Student: What surface does this minibinder cover on its target, an arginine repressor from unclassified Gemmatimonadota? These are the sequences.

Target: MKAKRHAAILQLVRDHQIPNQERLRELLEKEGFEVTQATLSRDMRDLGLIKATADDGTHYYATQDDELLPAPQLAPLVPSLLLRSDSVGTFLVLRTPTGSASALAAALDHENWPEVIGSIAGDDTVLLICKNVPDRQKLARRIAELAGRGR

Starting binder: GKVFVLNIYYRERGRNMTSQFVVYRDLEGKVAAYVAKKSPRMGRIIRRIYRRYPGPRVESDEELERIARRLAEAIEREDPSAVVRMVIAQ

In silico complex, binder last:
């Protein structure tokens, strides 16, 4: 019964944005589990539930396993996601398939290369900003080398 | 290797939402992923579904494609409003 109750708690927390313990107890009751708040508090502690914050600032219960996915790796992504690049002054512009610019930008941020002051990602475009032309040229060379490795 | 970009279109509290779920092979040959522009609810769905795939190495692009398609189908099962359109990047 405890194992079934714990499974129900995990399912409810995964399926709903649950802001407080009384709401979780109510949902458990609808699933056929009658528990006191003291018992539920112990269950939540045993399961390692944490309070997370949504993008809009509201709080909800989550498991520790709901942590963010690891940062993406640049080397495996560049050969497939880089359709072309173009330079204008100290800017390097990368074009990608629809929906993948943010993944490439996140991977670049994770590399933390000093040539890149910052980046902006759209849906299919990454703008990379360098402080000077030599840095942009070095950045373009680094990216070109990664593009060649996957082919 | 190929990279699979799952563009997820769904409704959230009366608004149309788009998330990107990128699936690829990492440097060790294992399934790796990146998720952007997700609501907390869609993020939880994706993490739950994806957790079932951290395992041994993926040996081919065809195997990775099957995984990506199963992930897309699972998202659509979990959220009836969701439509997943997959882009395969070479």
């Amino acid at each position: 019964m405890k194992a079934k109750r714990h499974a129900a708690i995990l399912q409810l927390v995964r399926d709903h944005q649950i802001p407080n313990q009384e709401r979780l107890r109510e949902l458990l009751e609808k699933e056929g589990f009658e528990v006191t708040q003291a018992t539920l508090s112990r269950d939540m502690r045993d399961l390692g539930l944490i309070k997370a914050t949504a993008d809009d600032g509201t709080h909800y219960y989550a498991t520790q396993d709901d942590e963010l996915l690891p940062a993406p790796q640049l080397a495996p992504l560049v050969p497939s996601l880089l359709l072309r690049s173009d330079s204008v002054g100290t800017f390097l512009v990368l074009r990608t398939p629809t929906g993948s610019a943010s993944a490439l930008a996140a991977a670049l941020d994770h590399e933390n290369w000093p040539e890149v002051i910052g980046s902006i990602a759209g849906d299919d475009t990454v703008l990379l900003i360098c402080k000077n032309v030599p840095d942009r040229q070095k950045l373009a060379r680094r990216i070109a080398e990664l593009a060649g490795r996957g082919r | 290797g190929k990279v699979f970009v799952l563009n997820i279109y769904y409704r959230e509290r009366g608004r149309n939402m788009t998330s990107q779920f990128v699936v690829y092979r990492d440097l060790e040959g294992k399934v790796a992923a990146y998720v952007a522009k997700k609501s907390p609810r869609m993020g939880r769905i994706i993490r739950r579904i994806y957790r079932r795939y951290p395992g041994p190495r993926v040996e081919s692009d065809e195997e990775l494609e099957r995984i990506a398609r199963r992930l897309a189908e699972a998202i659509e099962r979990e959220d009836p409003s969701a439509v997943v359109r997959m882009v395969i990047a070479q």

Tutor: It covers a largely nonpolar patch formed by the target's loop from Leu69 to Leu77, helical Ser80 and Leu81, and the stretch from Gly99 into the helix carrying Ala103. The binder meets it mainly with its strands. All structures and outcomes here come from a prediction model, so real binding may differ.

Student: What happens with lysine in place of Arg51, in the binder's helix?

Tutor: Predicted affinity rises, and this design becomes the baseline. Arg51 forms a salt bridge with the target's Asp65, whereas lysine has no steady partner. Elsewhere, the binder's Val5 moves from Gly99 and Ser100 to Ala103, and its Asn7 and Gln20 hydrogen-bond to the Gly99 backbone. That reseating may outweigh the salt bridge.

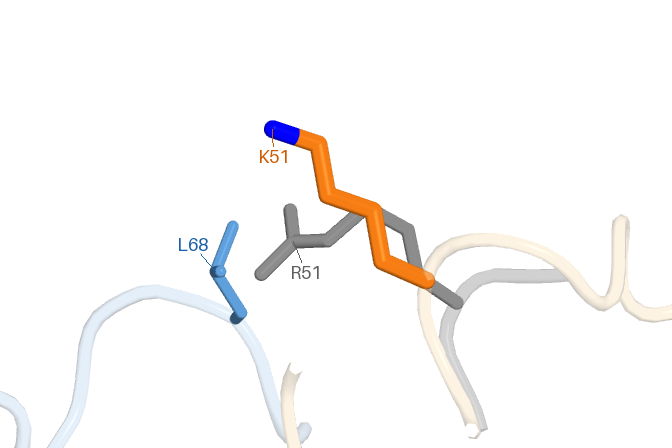
Lysine (orange, new) replaces Arg51 (gray, old) near the target's Leu68 (blue). These views use one predicted model apiece and draw its polar contacts as dashes; the description keeps to bonds found in a majority of the models.

Student: And histidine in place of Ala32, on the third strand?

Tutor: It is predicted to be neutral, so the baseline stays. Alanine only grazes the target's Gln73, while the histidine ring rests against Pro70. There seems to be room here, but little reward for filling it.

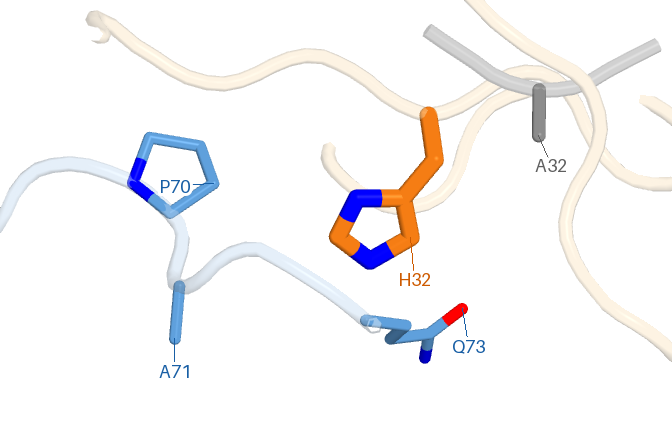
Histidine replaces Ala32 beside the target's Pro70, Ala71 and Gln73.

Student: How about glutamine in place of Lys37, in a binder loop?

Tutor: That comes out behind in the prediction and is dropped. Lysine lies against the target's Ser102, and glutamine loses that contact, although the binder's Tyr34 picks up Ala106. These changes alone don't establish the cause.

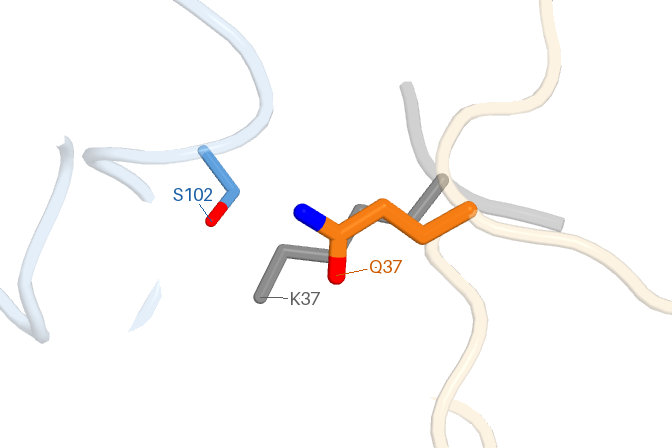
Glutamine replaces Lys37 near the target's Ser102.

Student: What about lysine in place of Tyr24, with arginine in place of Lys51?

Tutor: Predicted affinity falls sharply, and the binder can no longer be placed reliably. In the baseline, Tyr24 on the second strand lies against the target's Gln73, Pro76 and Leu77 and hydrogen-bonds to the Gln73 backbone. A flexible, charged lysine is a poor substitute for that ring. Since the starting binder docks with Arg51, I suspect Lys24, though the mutations come together.

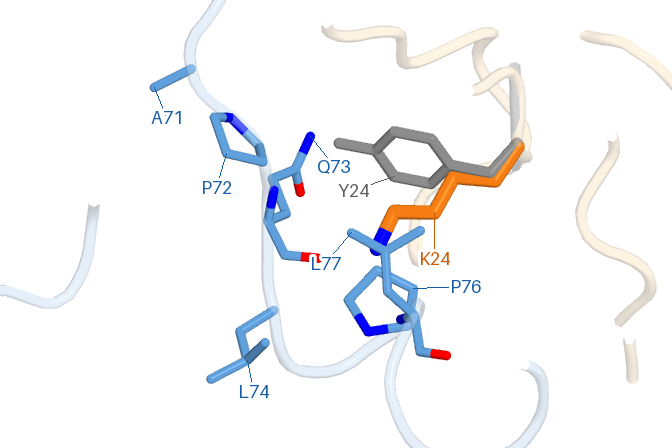
Lysine replaces Tyr24 among target residues including Gln73, Pro76 and Leu77.

Student: Suppose we have glycine in place of Lys37, again with arginine in place of Lys51?

Tutor: The pair is predicted to be beneficial and becomes the baseline. Neither new residue touches the target steadily, so Lys37's contact with Ser102 is evidently dispensable. The binder's Tyr34 gains Ala107, while its Gln20 loses hydrogen bonds to the Gly99 and Ala103 backbones. Glycine may let the loop bend in a way that seats the sheet better.

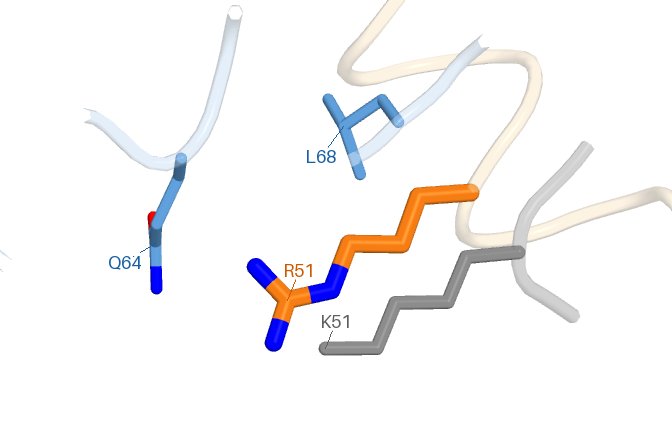
Arginine replaces Lys51 near the target's Gln64 and Leu68.

Student: What about phenylalanine in place of Val5 and leucine in place of Gln20?

Tutor: That design falls far behind in the prediction, with no dependable docking. In the baseline, these residues on neighbouring strands meet the target's Ala103 and Ser102, respectively. Phenylalanine may be too bulky for so close an approach, and leucine removes a polar group, but their effects can't be separated.

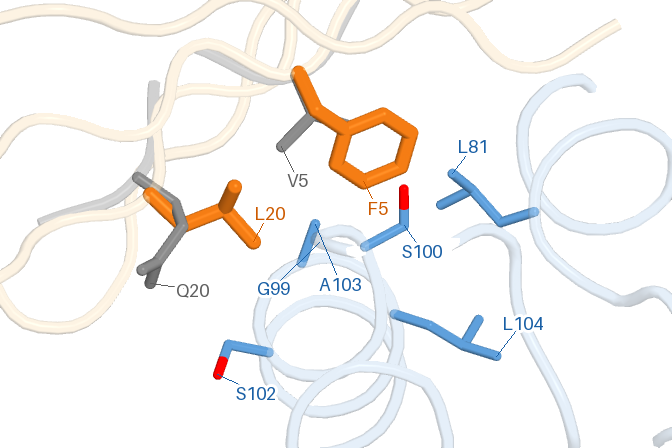
Phenylalanine replaces Val5 and leucine replaces Gln20 near the target's Gly99, Ser102 and Ala103.

Student: And leucine in place of Phe21, on the second strand?

Tutor: Predicted affinity holds about level, and the baseline stands. Neither side chain keeps contact with the target, and both are hydrophobic. The neighbouring Gln20 loses touch with the target's Ser102 at no apparent cost.

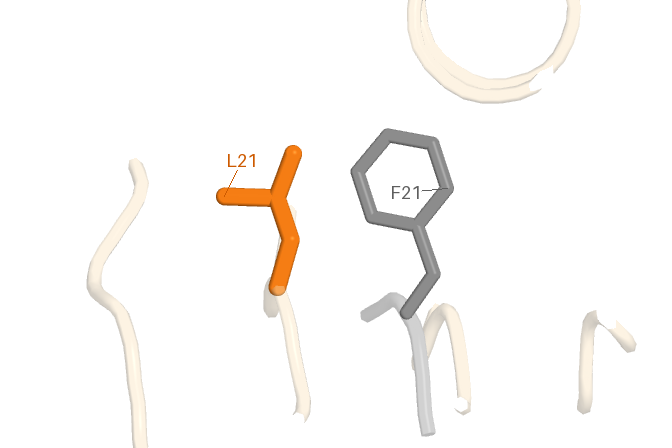
Leucine replaces Phe21, with no target residue close enough to show.

Student: What does histidine in place of Gln20 do?

Tutor: It comes out even in the prediction and isn't kept. Histidine rests on the target's Ser102 as glutamine does, so either polar side chain seems to suit this spot. The binder's Arg51 also reaches Asp66, without evident benefit.

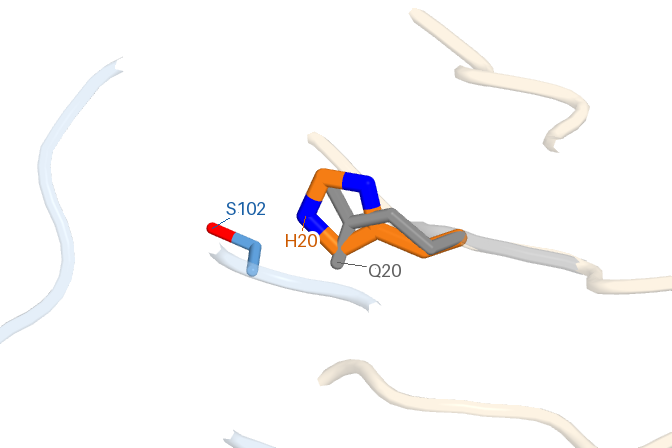
Histidine replaces Gln20 beside the target's Ser102.

Student: And serine in place of Gly37?

Tutor: It is predicted to be deleterious, so glycine stays. Neither has a steady target contact, but the binder's Val22 loses Ala103 while its Gln20 settles there and hydrogen-bonds to the backbone. Even a small side chain may restrict this loop and alter how the sheet sits.

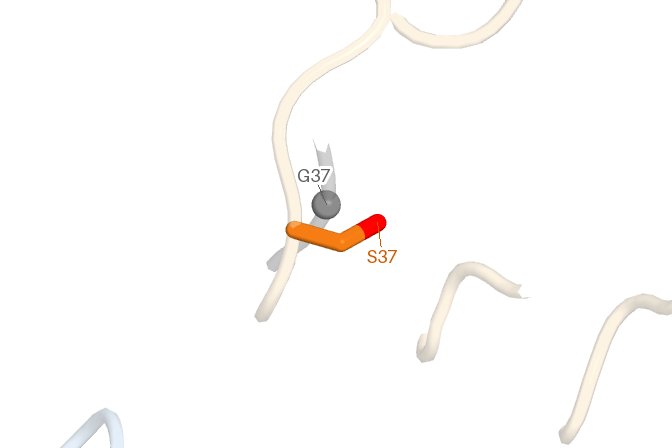
Serine replaces Gly37, with no target residue close enough to show.

Student: What if we combine histidine in place of Gln20 with serine in place of Gly37?

Tutor: Together they are predicted to be neutral, leaving the baseline as it is. Histidine keeps the contact with the target's Ser102, and serine still finds no partner. Serine's cost therefore seems to depend on position 20, perhaps because histidine doesn't shift onto Ala103 as glutamine does.

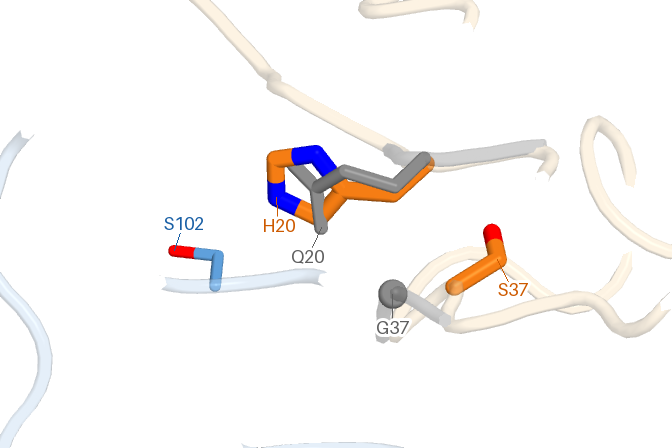
Histidine replaces Gln20 and serine replaces Gly37, shown with the target's Ser102.

Student: How does alanine in place of Pro54, in the loop after the helix, fare?

Tutor: Predicted affinity falls, and proline is retained. Neither residue holds onto the target, yet the binder's Val5 slips from Ala103 to Gly99 and Ser100, its Asn7 switches its hydrogen bond from Gly99 to Thr98, and its Gln20 leaves Ser102. Proline's rigidity may help position the sheet from a distance.

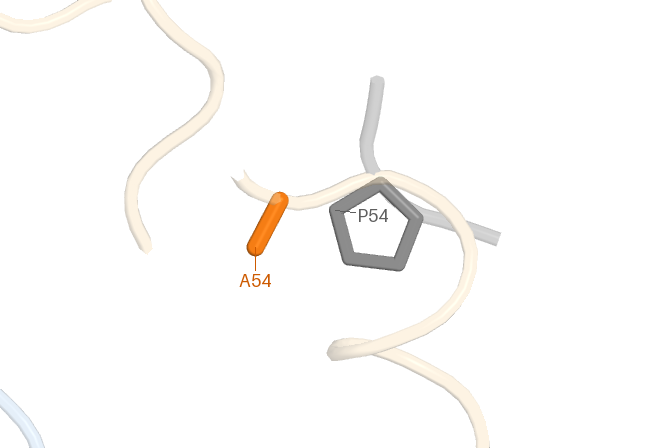
Alanine replaces Pro54, with no target residue close enough to show.

Student: And leucine in place of Arg48, in the helix?

Tutor: The design is level with the baseline in the prediction and isn't adopted. The binder shifts on the target, but neither side chain makes a lasting contact, so the charge here seems unimportant.

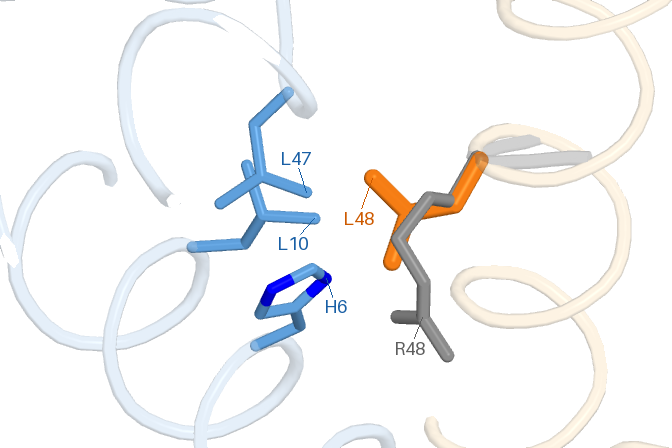
Leucine replaces Arg48 near the target's His6, Leu10 and Leu47.

Student: What about asparagine in place of Tyr34 and alanine in place of Val87?

Tutor: They are predicted to be strongly deleterious, and no trustworthy complex emerges. In the baseline, Tyr34 on the third strand nestles among the target's Pro72, Leu77 and Ala107 and hydrogen-bonds to the Ala103 backbone. Val87, on the fourth, covers Gly99. Both mutations remove nonpolar bulk and probably leave gaps, though I can't divide the blame.

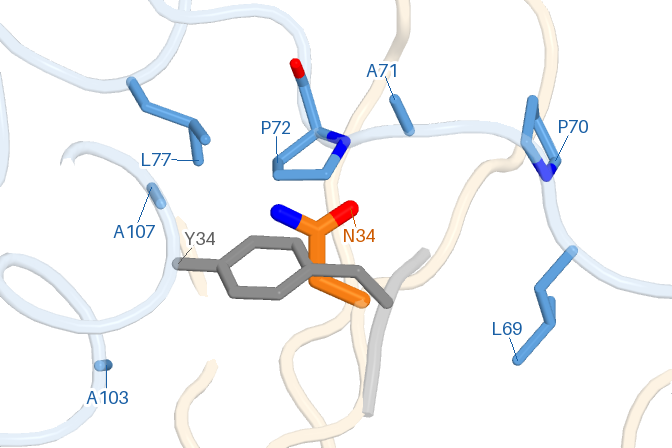
Asparagine replaces Tyr34 among target residues including Pro72, Leu77, Ala103 and Ala107.

Student: And glutamate in place of Tyr24, with arginine in place of Tyr34?

Tutor: Predicted affinity drops steeply, and the binder's position becomes uncertain. The tyrosines normally cover the target's Pro72, Pro76 and Leu77 while hydrogen-bonding to its backbone. Charged groups are costly to bury against such nonpolar residues, which may explain the loss.

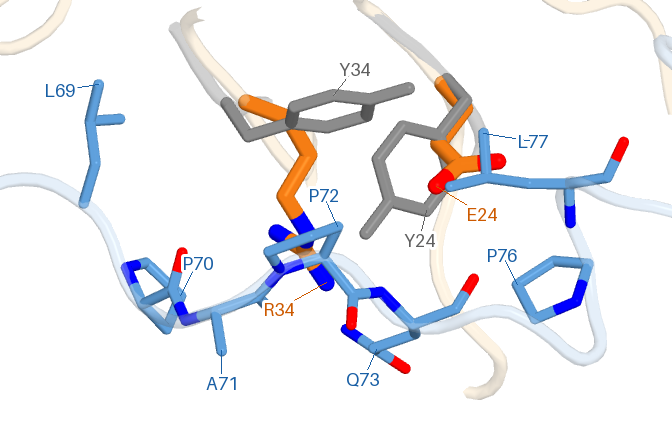
Glutamate replaces Tyr24 and arginine replaces Tyr34 near the target's Pro72, Gln73, Pro76 and Leu77.

Student: What happens with aspartate in place of Ser60?

Tutor: Predicted affinity is essentially unchanged, as is the baseline. This binder loop position lies away from the target with either residue, which probably makes the added charge harmless.

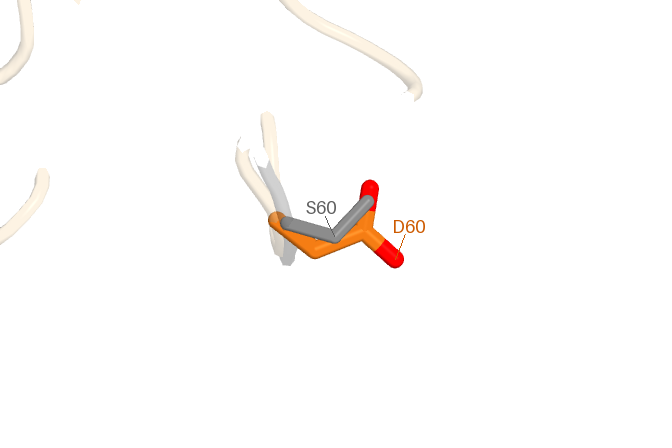
Aspartate replaces Ser60, with no target residue close enough to show.

Student: And glycine in place of Ala33, on the third strand?

Tutor: That is predicted to be neutral, and alanine remains. Both only brush the target's Leu69 and Pro70, so the methyl group seems to add little. The binder's Leu27 gains a backbone hydrogen bond to Gln73, while its Tyr24 stops packing against Gln73 and its Gln20 leaves Ser102.

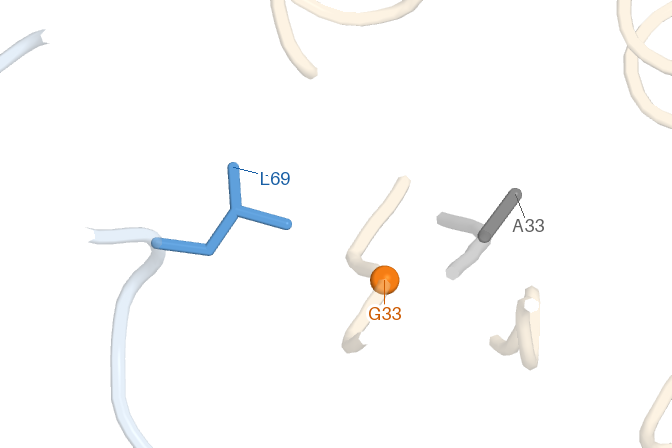
Glycine replaces Ala33 near the target's Leu69.

Student: What about glutamate in place of Lys2 and lysine in place of Arg47?

Tutor: This design comes out far behind in the prediction. Glutamate just skims the target's Ser80, where Lys2 has no steady contact, and Lys47 lies against Leu69 as arginine does. The binder's Leu27 gains Ala75, and its Tyr34 loses Ala107. These modest changes don't explain so large a loss or single out either mutation.

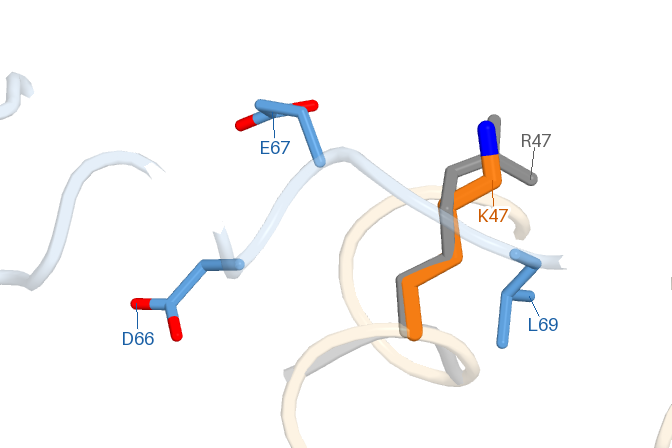
Lysine replaces Arg47 near the target's Asp66, Glu67 and Leu69.

Student: Which design is best overall?

Tutor: The baseline with Gly37 and Arg51, which is far ahead of the start in the prediction and has a confidently modelled interface. Because position 51 returns to arginine, glycine in place of Lys37 is the only net mutation and accounts for that gain.

Final binder: GKVFVLNIYYRERGRNMTSQFVVYRDLEGKVAAYVAGKSPRMGRIIRRIYRRYPGPRVESDEELERIARRLAEAIEREDPSAVVRMVIAQ

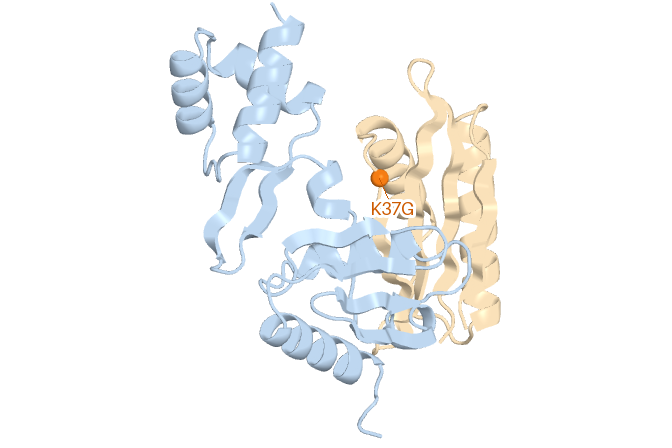
The final complex, with the target pale blue, the binder pale orange and the changed position marked by orange spheres.

Student: So what does this target want from a binder?

Tutor: The predictions favor tyrosines at binder positions 24 and 34, with rings covering the target's Pro72, Pro76, Leu77 and Ala107 and hydrogen bonds reaching its backbone. Compact valines surround them: Val3 against Leu77 and Leu81, Val5 and Val22 against Ala103, and Val87 against Gly99. Asn7 hydrogen-bonds to the Gly99 backbone, and glutamine or histidine at 20 suits Ser102. At the edges, the binder's Leu27 covers Pro76, its Arg47 and Tyr50 meet Leu69, and both its ends hydrogen-bond to Ser80.

Away from direct contact, the predictions favor glycine at 37 and proline at 54. They disfavor charged or small polar replacements for the tyrosines, phenylalanine at 5 with leucine at 20, and glutamate at 2 with lysine at 47, although all of this evidence comes from paired mutations.